Changing a nanobody against UDP-N-acetylmuramoyl-L-alanyl-D-glutamate-2,6-diaminopimelate ligase

The target, from the Parcubacteria group, possibly one domain of the enzyme: MIKIVIVNNFQENRINQLIQRVFSKNFPTEILVTHINNLKNVILGNNNLYVIYNSDDDSINKIIKEIDCQKIDFGFNDEADFKVSDANITNDAINFKLNFKGNSVPIWLKNDSHTNNADEIYNFLSIICAGNLLGLNIIEISESLNG

The starting nanobody, numbered sequentially along its chain: QVQLQESGGGLVQAGGSLRLSCAASERTISRYSVGWFRQGPGKEREFAAAIRRRNGVTYYADSVKGRFTISRDNDKNTVYLQMNSLKPDDTAVYYCAAAEKVPSYRVGPEDAYDYWGQGTQVTVSS

Modelled complex:
Amino acid sequence: MIKIVIVNNFQENRINQLIQRVFSKNFPTEILVTHINNLKNVILGNNNLYVIYNSDDDSINKIIKEIDCQKIDFGFNDEADFKVSDANITNDAINFKLNFKGNSVPIWLKNDSHTNNADEIYNFLSIICAGNLLGLNIIEISESLNG
Amino acid sequence: QVQLQESGGGLVQAGGSLRLSCAASERTISRYSVGWFRQGPGKEREFAAAIRRRNGVTYYADSVKGRFTISRDNDKNTVYLQMNSLKPDDTAVYYCAAAEKVPSYRVGPEDAYDYWGQGTQVTVSS
């Protein structure tokens, strides 16, 4: 039964790969990724679903606010529920501080994409946020992400 | 320091509508996440609705979902609470409250908000 919906417009295939890596054994049917334009169809009046989204993305912000659901966000902005700071991206690694409920947790992750852009940070944040909502601690999720 | 002033309260028949306004001093409403709280007779103050500063996402208590709508007009320096299908149980003093940063899990607790208005009375008659 779907409990969590990750919204992502451009990285759905990558997010699906990460979902399978982290959740396939313990939560095989609980997490779905979808484009923002499909979100209303996925929810279908089930307002108990948690929707996870990038609040740095204004195109998502415009639509998500009109949808009746439980909303958890991530990003670099100062109001994000899962907030990234001190990010450093190399070809081999991504590290940052994750700020969440008053705690600051250092995160180190392999950079599978071998690029210097923030997309992979957002992809990882989607998975960390989803796993934490399902009761996993951030260390467990990070270890699963690294493989 | 922001000063908040509520307006738009009054007496209304059950099933009716009211629109509350929360105006901020010196054109500063855009700097804050804003919540509406209410306190009914003999009850503790409770969360009703909130709108976040950064992305404008709204949150509602279960008791008001579908009937109340919070919105912000930065040009008028005002946050509104549109209240439709009013019930006698909606009778309360309504307060607006503001803070610069309110994560979604903090919209309900009163201590997440730093600045408070004096309140406006809404009375819903049967």
């Amino acid at each position: 039964m779907i409990k969590i919906v990750i919204v992502n417009n451009f990285q759905e295939n990558r997010i699906n790969q990460l979902i399978q890596r982290v959740f396939s054994k313990n939560f095989p049917t609980e997490i779905l990724v979808t484009h923002i334009n499909n979100l209303k169809n996925v929810i279908l009046g089930n307002n108990n679903l948690y929707v996870i989204y990038n609040s740095d993305d204004d195109s998502i912000n415009k639509i998500i606010k009109e949808i009746d659901c439980q909303k958890i966000d991530f990003g670099f902005n100062d109001e994000a529920d899962f907030k990234v700071s001190d990010a450093n991206i190399t070809n081999d690694a991504i590290n940052f501080k994750l700020n969440f409920k008053g705690n600051s947790v250092p995160i180190w992750l392999k950079n599978d994409s071998h690029t210097n852009n923030a997309d992979e940070i957002y992809n990882f944040l989607s998975i960390i946020c989803a796993g934490n909502l399902l009761g996993l601690n951030i260390i467990e999720i990070s270890e699963s992400l690294n493989g | 320091q922001v000063q908040l002033q509520e307006s738009g309260g009054g007496l209304v028949q059950a099933g009716g509508s009211l629109r509350l306004s929360c105006a901020a001093s010196e054109r500063t409403i855009s700097r804050y996440s804003v919540g509406w709280f209410r306190q009914g007779p003999g009850k503790e103050r409770e969360f009703a609705a909130a709108i976040r500063r950064r992305n404008g996402v709204t949150y509602y208590a279960d008791s008001v979902k579908g009937r109340f709508t919070i919105s912000r007009d930065n040009d008028k320096n005002t946050v509104y609470l549109q209240m439709n299908s009013l019930k006698p149980d909606d009778t309360a003093v309504y307060y607006c409250a503001a803070a610069e940063k309110v994560p979604s899990y903090r919209v309900g607790p009163e201590d997440a908000y730093d600045y408070w208005g004096q309140g406006t009375q809404v009375t819903v008659s049967s």

Every structure here is a computed model, and every binding outcome is a prediction drawn from those models, with nothing measured.

What happens if the binder's CDR2 takes R to K at position 54? The modelled interaction stays about the same. Arginine rests against the target's N77 and E79 and hydrogen bonds to E79 through its own backbone, and lysine does likewise. Arginine's guanidinium tip therefore seems dispensable here. The starting design remains the running best.

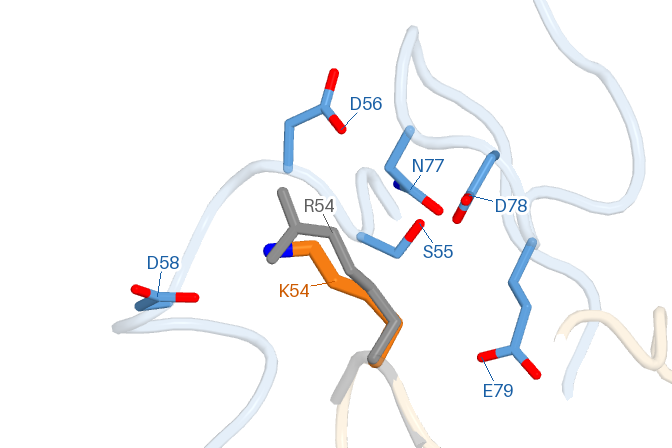
R to K at position 54, with the old side chain gray, the new one orange and target residues, including N77, D78 and E79, blue. Only one of the repeated predictions is pictured each time, with dashes for its possible hydrogen bonds; only those that persist from model to model count as bonds in the text.

How about V to I at position 57, also in CDR2? The modelled interaction gets weaker. Valine lies against the target's K65 and K71, whose long carbon stems can offer a nonpolar surface. Isoleucine is only one carbon larger, yet the model cannot place this variant reliably. The fit may leave little spare room, and valine stays.

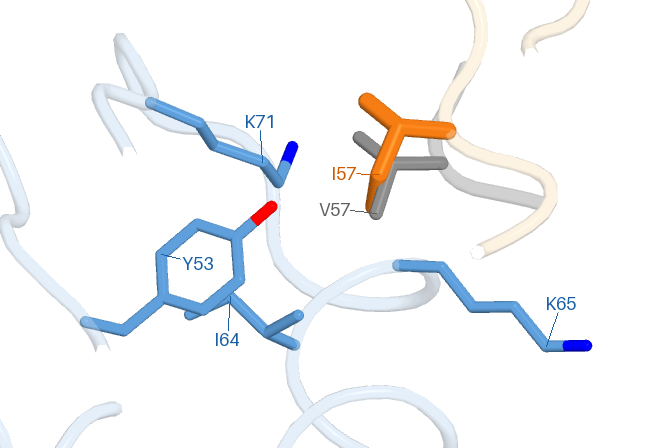
V to I at position 57, beside the target's Y53, I64, K65 and K71.

Turning to CDR3, what does Y to L at position 105 do? It weakens the modelled interaction. The binder's tyrosine leans on the target's K101 and hydrogen bonds to that residue's backbone. Leucine is hydrophobic but has neither a flat ring nor a hydroxyl, and no dependable pose emerges. Either feature could be what is missed.

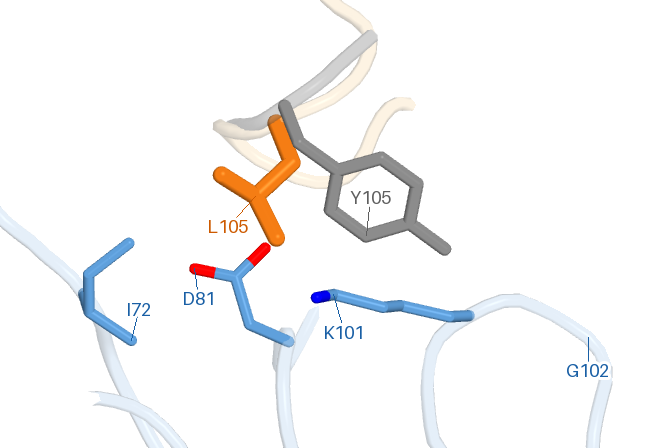
Y to L at position 105, with the target's I72, D81, K101 and G102.

Suppose we combine R to K at position 53, in CDR2, with V to K at position 102, in CDR3? The modelled interaction becomes much weaker. The binder's R53 forms a salt bridge with the target's D78, and both original residues use their backbones to hydrogen bond to its E79. The variant's placement is uncertain. Adding positive charge near these acids is evidently no guarantee of improvement, though we cannot say which change does the damage.

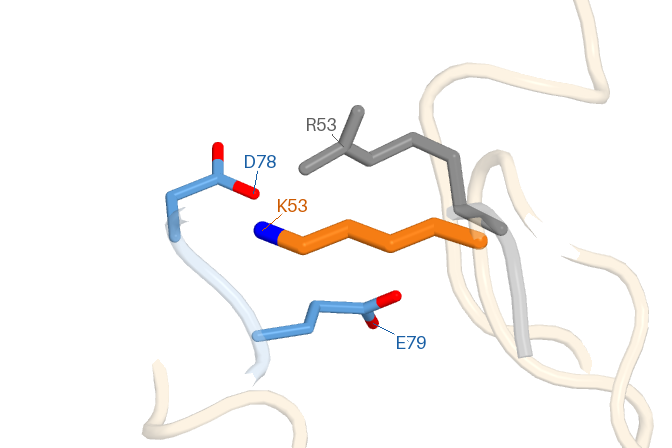
R to K at position 53 near the target's D78 and E79, with the variant laid onto the earlier design's pose.

What follows from V to G at position 57? A much weaker modelled interaction, with no binding position the model can settle on. Glycine removes the side chain that touches the target's K65 and K71, and it makes the backbone more flexible. Lost packing and a looser CDR2 could both contribute.

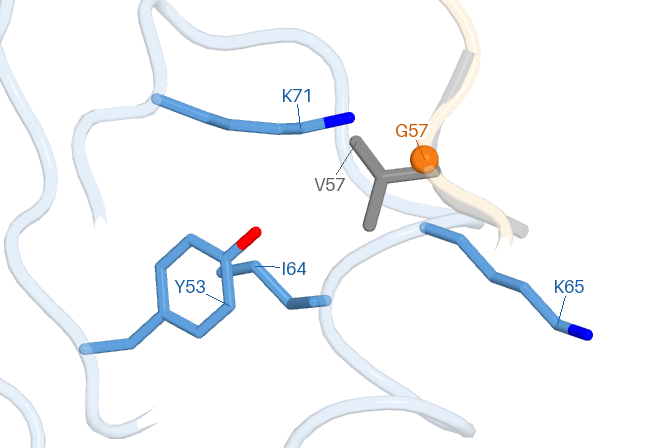
V to G at position 57, overlaid on the earlier design's pose, with the target's Y53, I64, K65 and K71.

In CDR1, what comes of S to R at position 33? The modelled interaction is essentially unchanged. The binder's serine hydrogen bonds to the target's E79, whereas arginine only grazes it despite their opposite charges. Elsewhere, the binder's R52 gains a salt bridge to the target's D81, and its R54 a hydrogen bond to the backbone of the target's S55. In CDR3, however, V102 and S104 lose their backbone hydrogen bonds to the target's E79 and D81, and Y105 loses its bond to the target's K101 backbone. Gains and losses appear to cancel, and serine is kept.

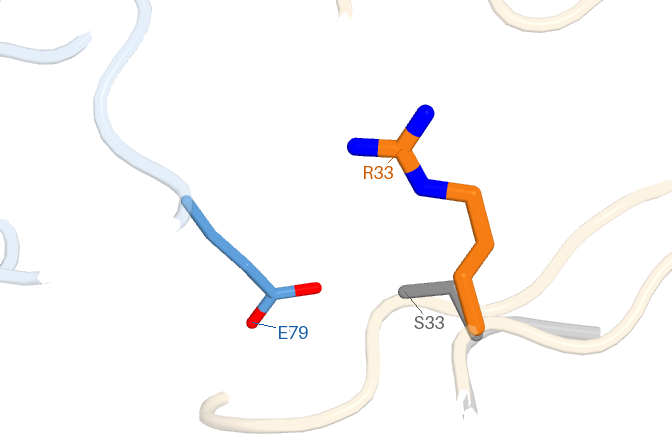
S to R at position 33, next to the target's E79.

Now consider S to Y at position 104 in CDR3: what would you expect? The modelled interaction weakens sharply. The binder's serine holds the target's D81 with both its backbone and its hydroxyl. Tyrosine also has a hydroxyl, but at the far end of a bulky ring that probably cannot fit so close a contact. The variant yields no trustworthy pose.

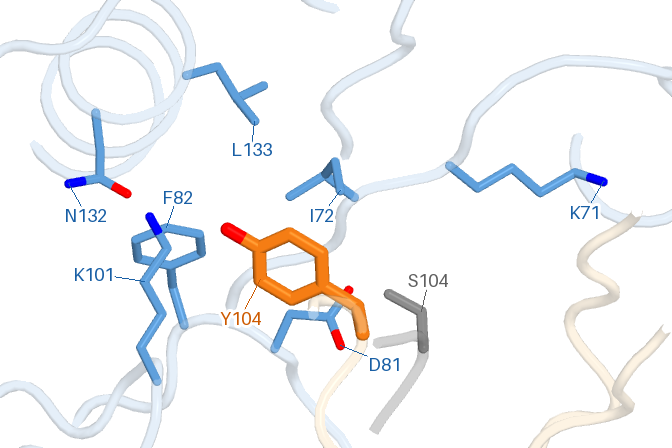
S to Y at position 104, among the target's K71, I72, D81, F82 and K101.

Back in CDR2, how does V to T at position 57 fare? The modelled interaction is weaker, and the binder's placement is unclear. Threonine has nearly valine's shape, with a hydroxyl replacing a methyl group. This suggests that the contact with the target's K65 and K71 depends on nonpolar character as well as size.

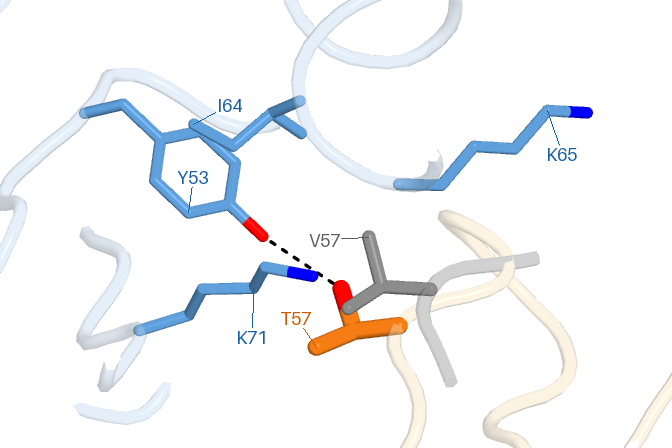
V to T at position 57, facing the target's Y53, I64, K65 and K71.

And V to S at position 57? This also weakens the modelled interaction and leaves the pose unresolved. Serine is smaller and more polar, so it probably covers the target's lysine stems poorly. Larger, smaller and polar replacements have all fallen short of valine, which remains in the running best.

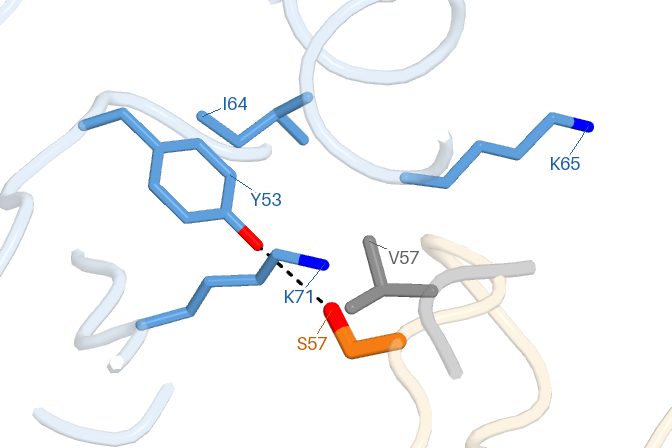
V to S at position 57, shown with the target's Y53, I64, K65 and K71.

What if CDR2 takes both R to H at position 54 and N to G at position 55? The modelled interaction holds roughly level. Histidine keeps arginine's contacts with the target's N77 and E79, adds hydrogen bonds to its N77 and S55 backbone, and nestles against S55. The binder's S104 also gains a hydrogen bond to the target's K71 backbone. But glycine gives up asparagine's hydrogen bonds to the target's Y53 and N61, and merely brushes its N61 and K65. One change may be paying for the other, and neither is carried forward.

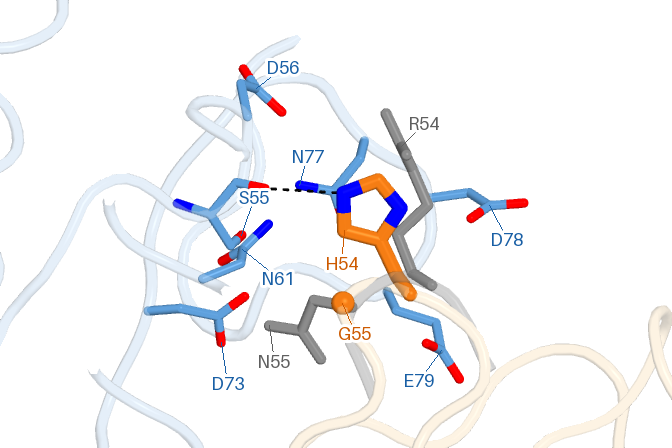
R to H at position 54 and N to G at position 55, with the target's S55, N61, N77 and E79.

What about R to K at position 31, in CDR1, together with R to T at position 54? The modelled interaction gets stronger. Neither residue at position 31 makes lasting contact with the target. At position 54, threonine no longer rests on the target's N77, but it keeps the packing and backbone hydrogen bond to E79 and adds a side-chain hydrogen bond to it. A short hydroxyl-bearing residue plausibly suits that carboxylate, though the pairing prevents us from crediting either change alone. This variant becomes the running best.

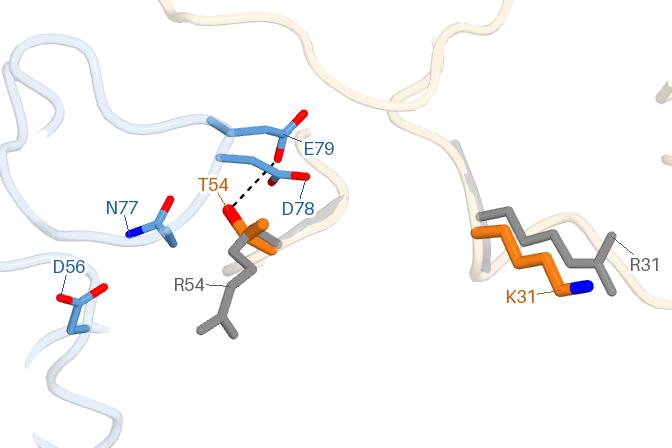
R to T at position 54, paired with R to K at position 31, with the target's D56, N77, D78 and E79.

From this new footing, what does R to I at position 53 bring? The modelled interaction is far weaker, with no convincing pose. Isoleucine could in principle keep the backbone hydrogen bond to the target's E79, but it cannot replace arginine's salt bridge to D78. A hydrophobic group beside that acid is probably a poor match, so arginine stays.

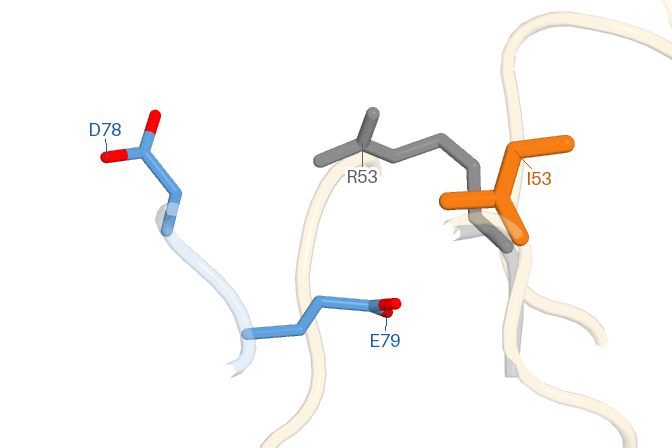
R to I at position 53, close to the target's D78 and E79.

Next door in CDR2, what is the effect of R to Y at position 52? A large weakening of the modelled interaction. The binder's arginine forms a salt bridge with the target's D73, hydrogen bonds to the backbone of its E79 and lies along that residue. Tyrosine is neutral and stiffer, and seems unable to do these jobs together. The model finds no reliable arrangement for the variant.

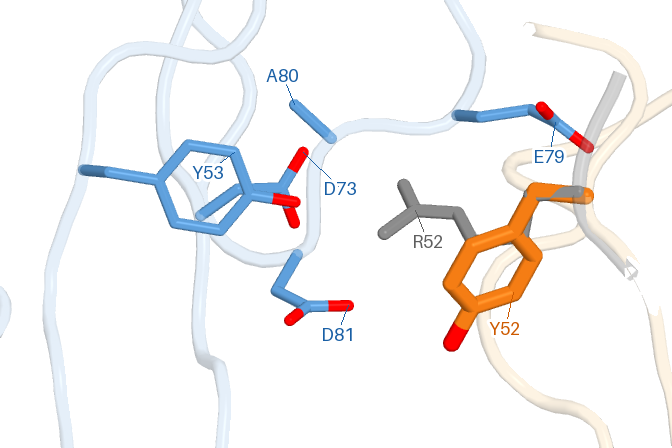
R to Y at position 52, set on the earlier design's pose, with the target's D73, E79, A80 and D81.

How does CDR3 respond to P to K at position 103? The modelled interaction strengthens. Proline makes only glancing contact with the target's E79 and D81. Lysine hydrogen bonds to the backbone of the target's A80, and the binder's Y105 now settles against the target's D81. Removing proline's ring may let the loop adjust, and a positive charge may suit this acidic stretch, although no salt bridge from the lysine appears. The change joins the running best.

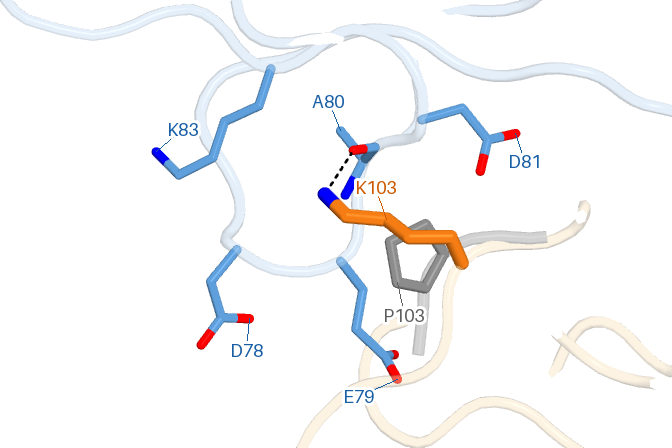
P to K at position 103, alongside the target's D78, E79, A80, D81 and K83.

Where do we end up with Y to H at position 59, in CDR2, plus S to D at position 104? With a far weaker modelled interaction and an undetermined pose. The binder's Y59 scarcely reaches the target's Y53, while its S104 hydrogen bonds to the target's D81. Aspartate there would set one negative charge against another. That is the likelier cause, but the histidine's share cannot be separated out. Both changes are dropped.

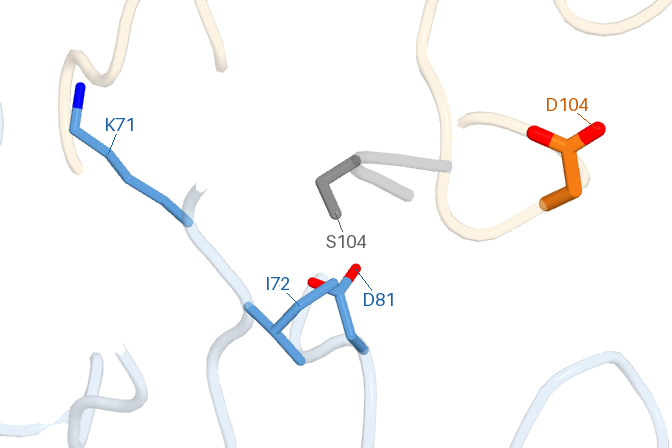
S to D at position 104, superimposed on the earlier design's pose, with the target's K71, I72 and D81.

Farther along CDR3, what about P to E at position 109? The modelled interaction grows stronger. Neither proline nor glutamate makes sustained contact with the target, and the binder's N55 even loses its hydrogen bond to the target's N61. The contacts do not explain this gain, and an effect on loop shape is only a guess. The glutamate is carried into the running best.

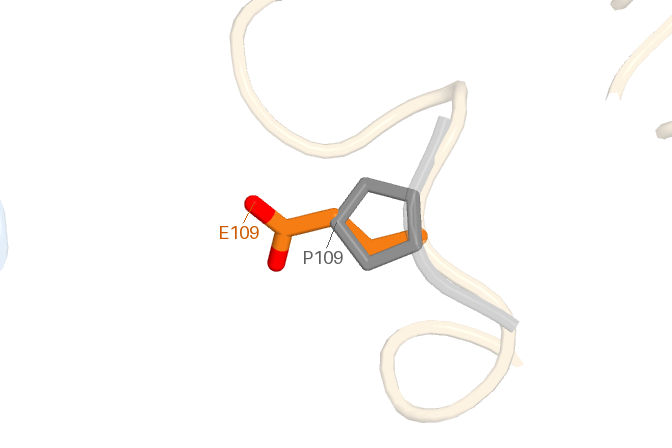
P to E at position 109, with no target residue near enough to be drawn.

What happens with G to L at position 56, in CDR2, and V to H at position 102? The modelled interaction gets much weaker, and the binder cannot be positioned with confidence. Its G56 lightly touches the target's K65, and its V102 makes a backbone hydrogen bond to the target's E79. Leucine might strain a turn that needs glycine, or histidine might crowd E79. Both variants that alter V102 fare badly, but each carries a second change, so the cause remains open.

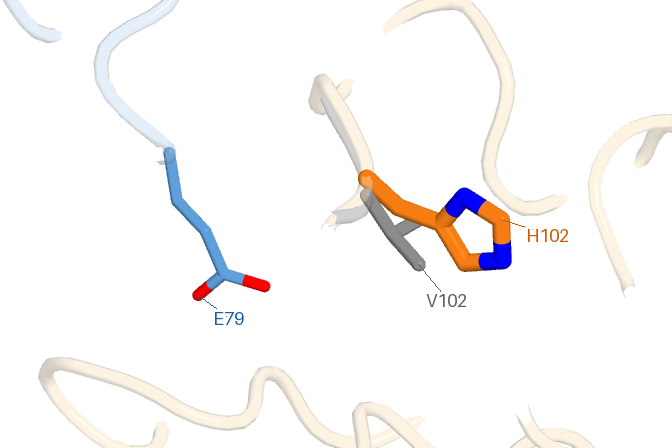
V to H at position 102, near the target's E79.

What does R to Y at position 52 do in the present running best? Once again the modelled interaction is far weaker, and no credible pose results. Here the binder's arginine bridges to the target's D81 as well as D73, while keeping its hold on E79. The same outcome in two backgrounds supports the inference that this acidic site needs the positive charge or the shape of arginine.

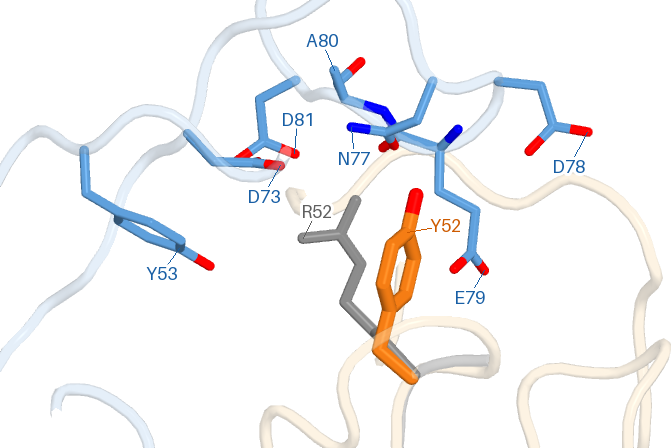
R to Y at position 52, placed on the earlier design's pose, with the target's D73, D78, E79, A80 and D81.

The best design overall carries R to K at position 31, R to T at position 54, P to K at position 103 and P to E at position 109. Its modelled interaction is much stronger than the starting design's, though confidence in the predicted interface is only moderate.

Its sequence is: QVQLQESGGGLVQAGGSLRLSCAASERTISKYSVGWFRQGPGKEREFAAAIRRTNGVTYYADSVKGRFTISRDNDKNTVYLQMNSLKPDDTAVYYCAAAEKVKSYRVGEEDAYDYWGQGTQVTVSS

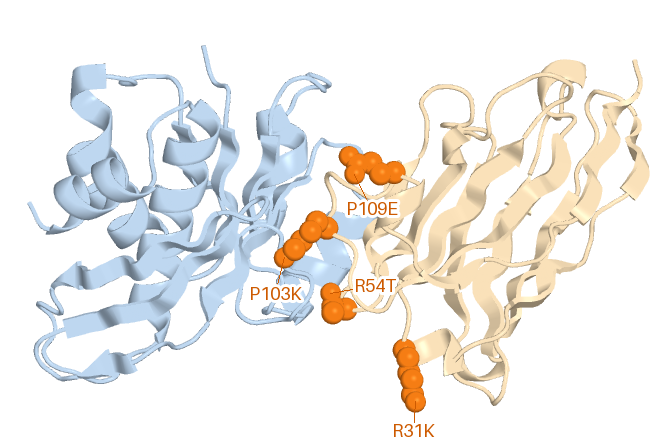
The whole final complex, with the target pale blue, the binder pale orange and the side chains that differ from the start as orange spheres.

So what does this target want from a binder? The predictions favor a close hold on its acidic loop from D78 to D81, together with nearby D73. They favor arginine at binder position 52, bridging to D73 and D81, and at position 53, bridging to D78. Small hydroxyl-bearing residues suit the closest contacts, with the binder's S33 and T54 meeting E79 and its S104 meeting D81, although position 54 tolerates several side chains. The backbones at binder positions 53, 54 and 102 also engage E79, and lysine at position 103 reaches the A80 backbone.

Around that core, the predictions favor a compact, nonpolar valine at binder position 57 against the target's K65 and K71, and tyrosine at position 105 against its D81, F100 and K101. In the final model, the binder's N55 also hydrogen bonds to the target's Y53, and its framework K65 forms a salt bridge with the target's D68. Glutamate at binder position 109 is favored for reasons the contacts leave unexplained.

The predictions argue against uncharged replacements for the binder's R52 and R53, changes in size or polarity at position 57, leucine at position 105, and bulk at position 104. With less certainty, because these changes came in pairs, they also discourage an acid at position 104 and larger residues at positions 56 and 102.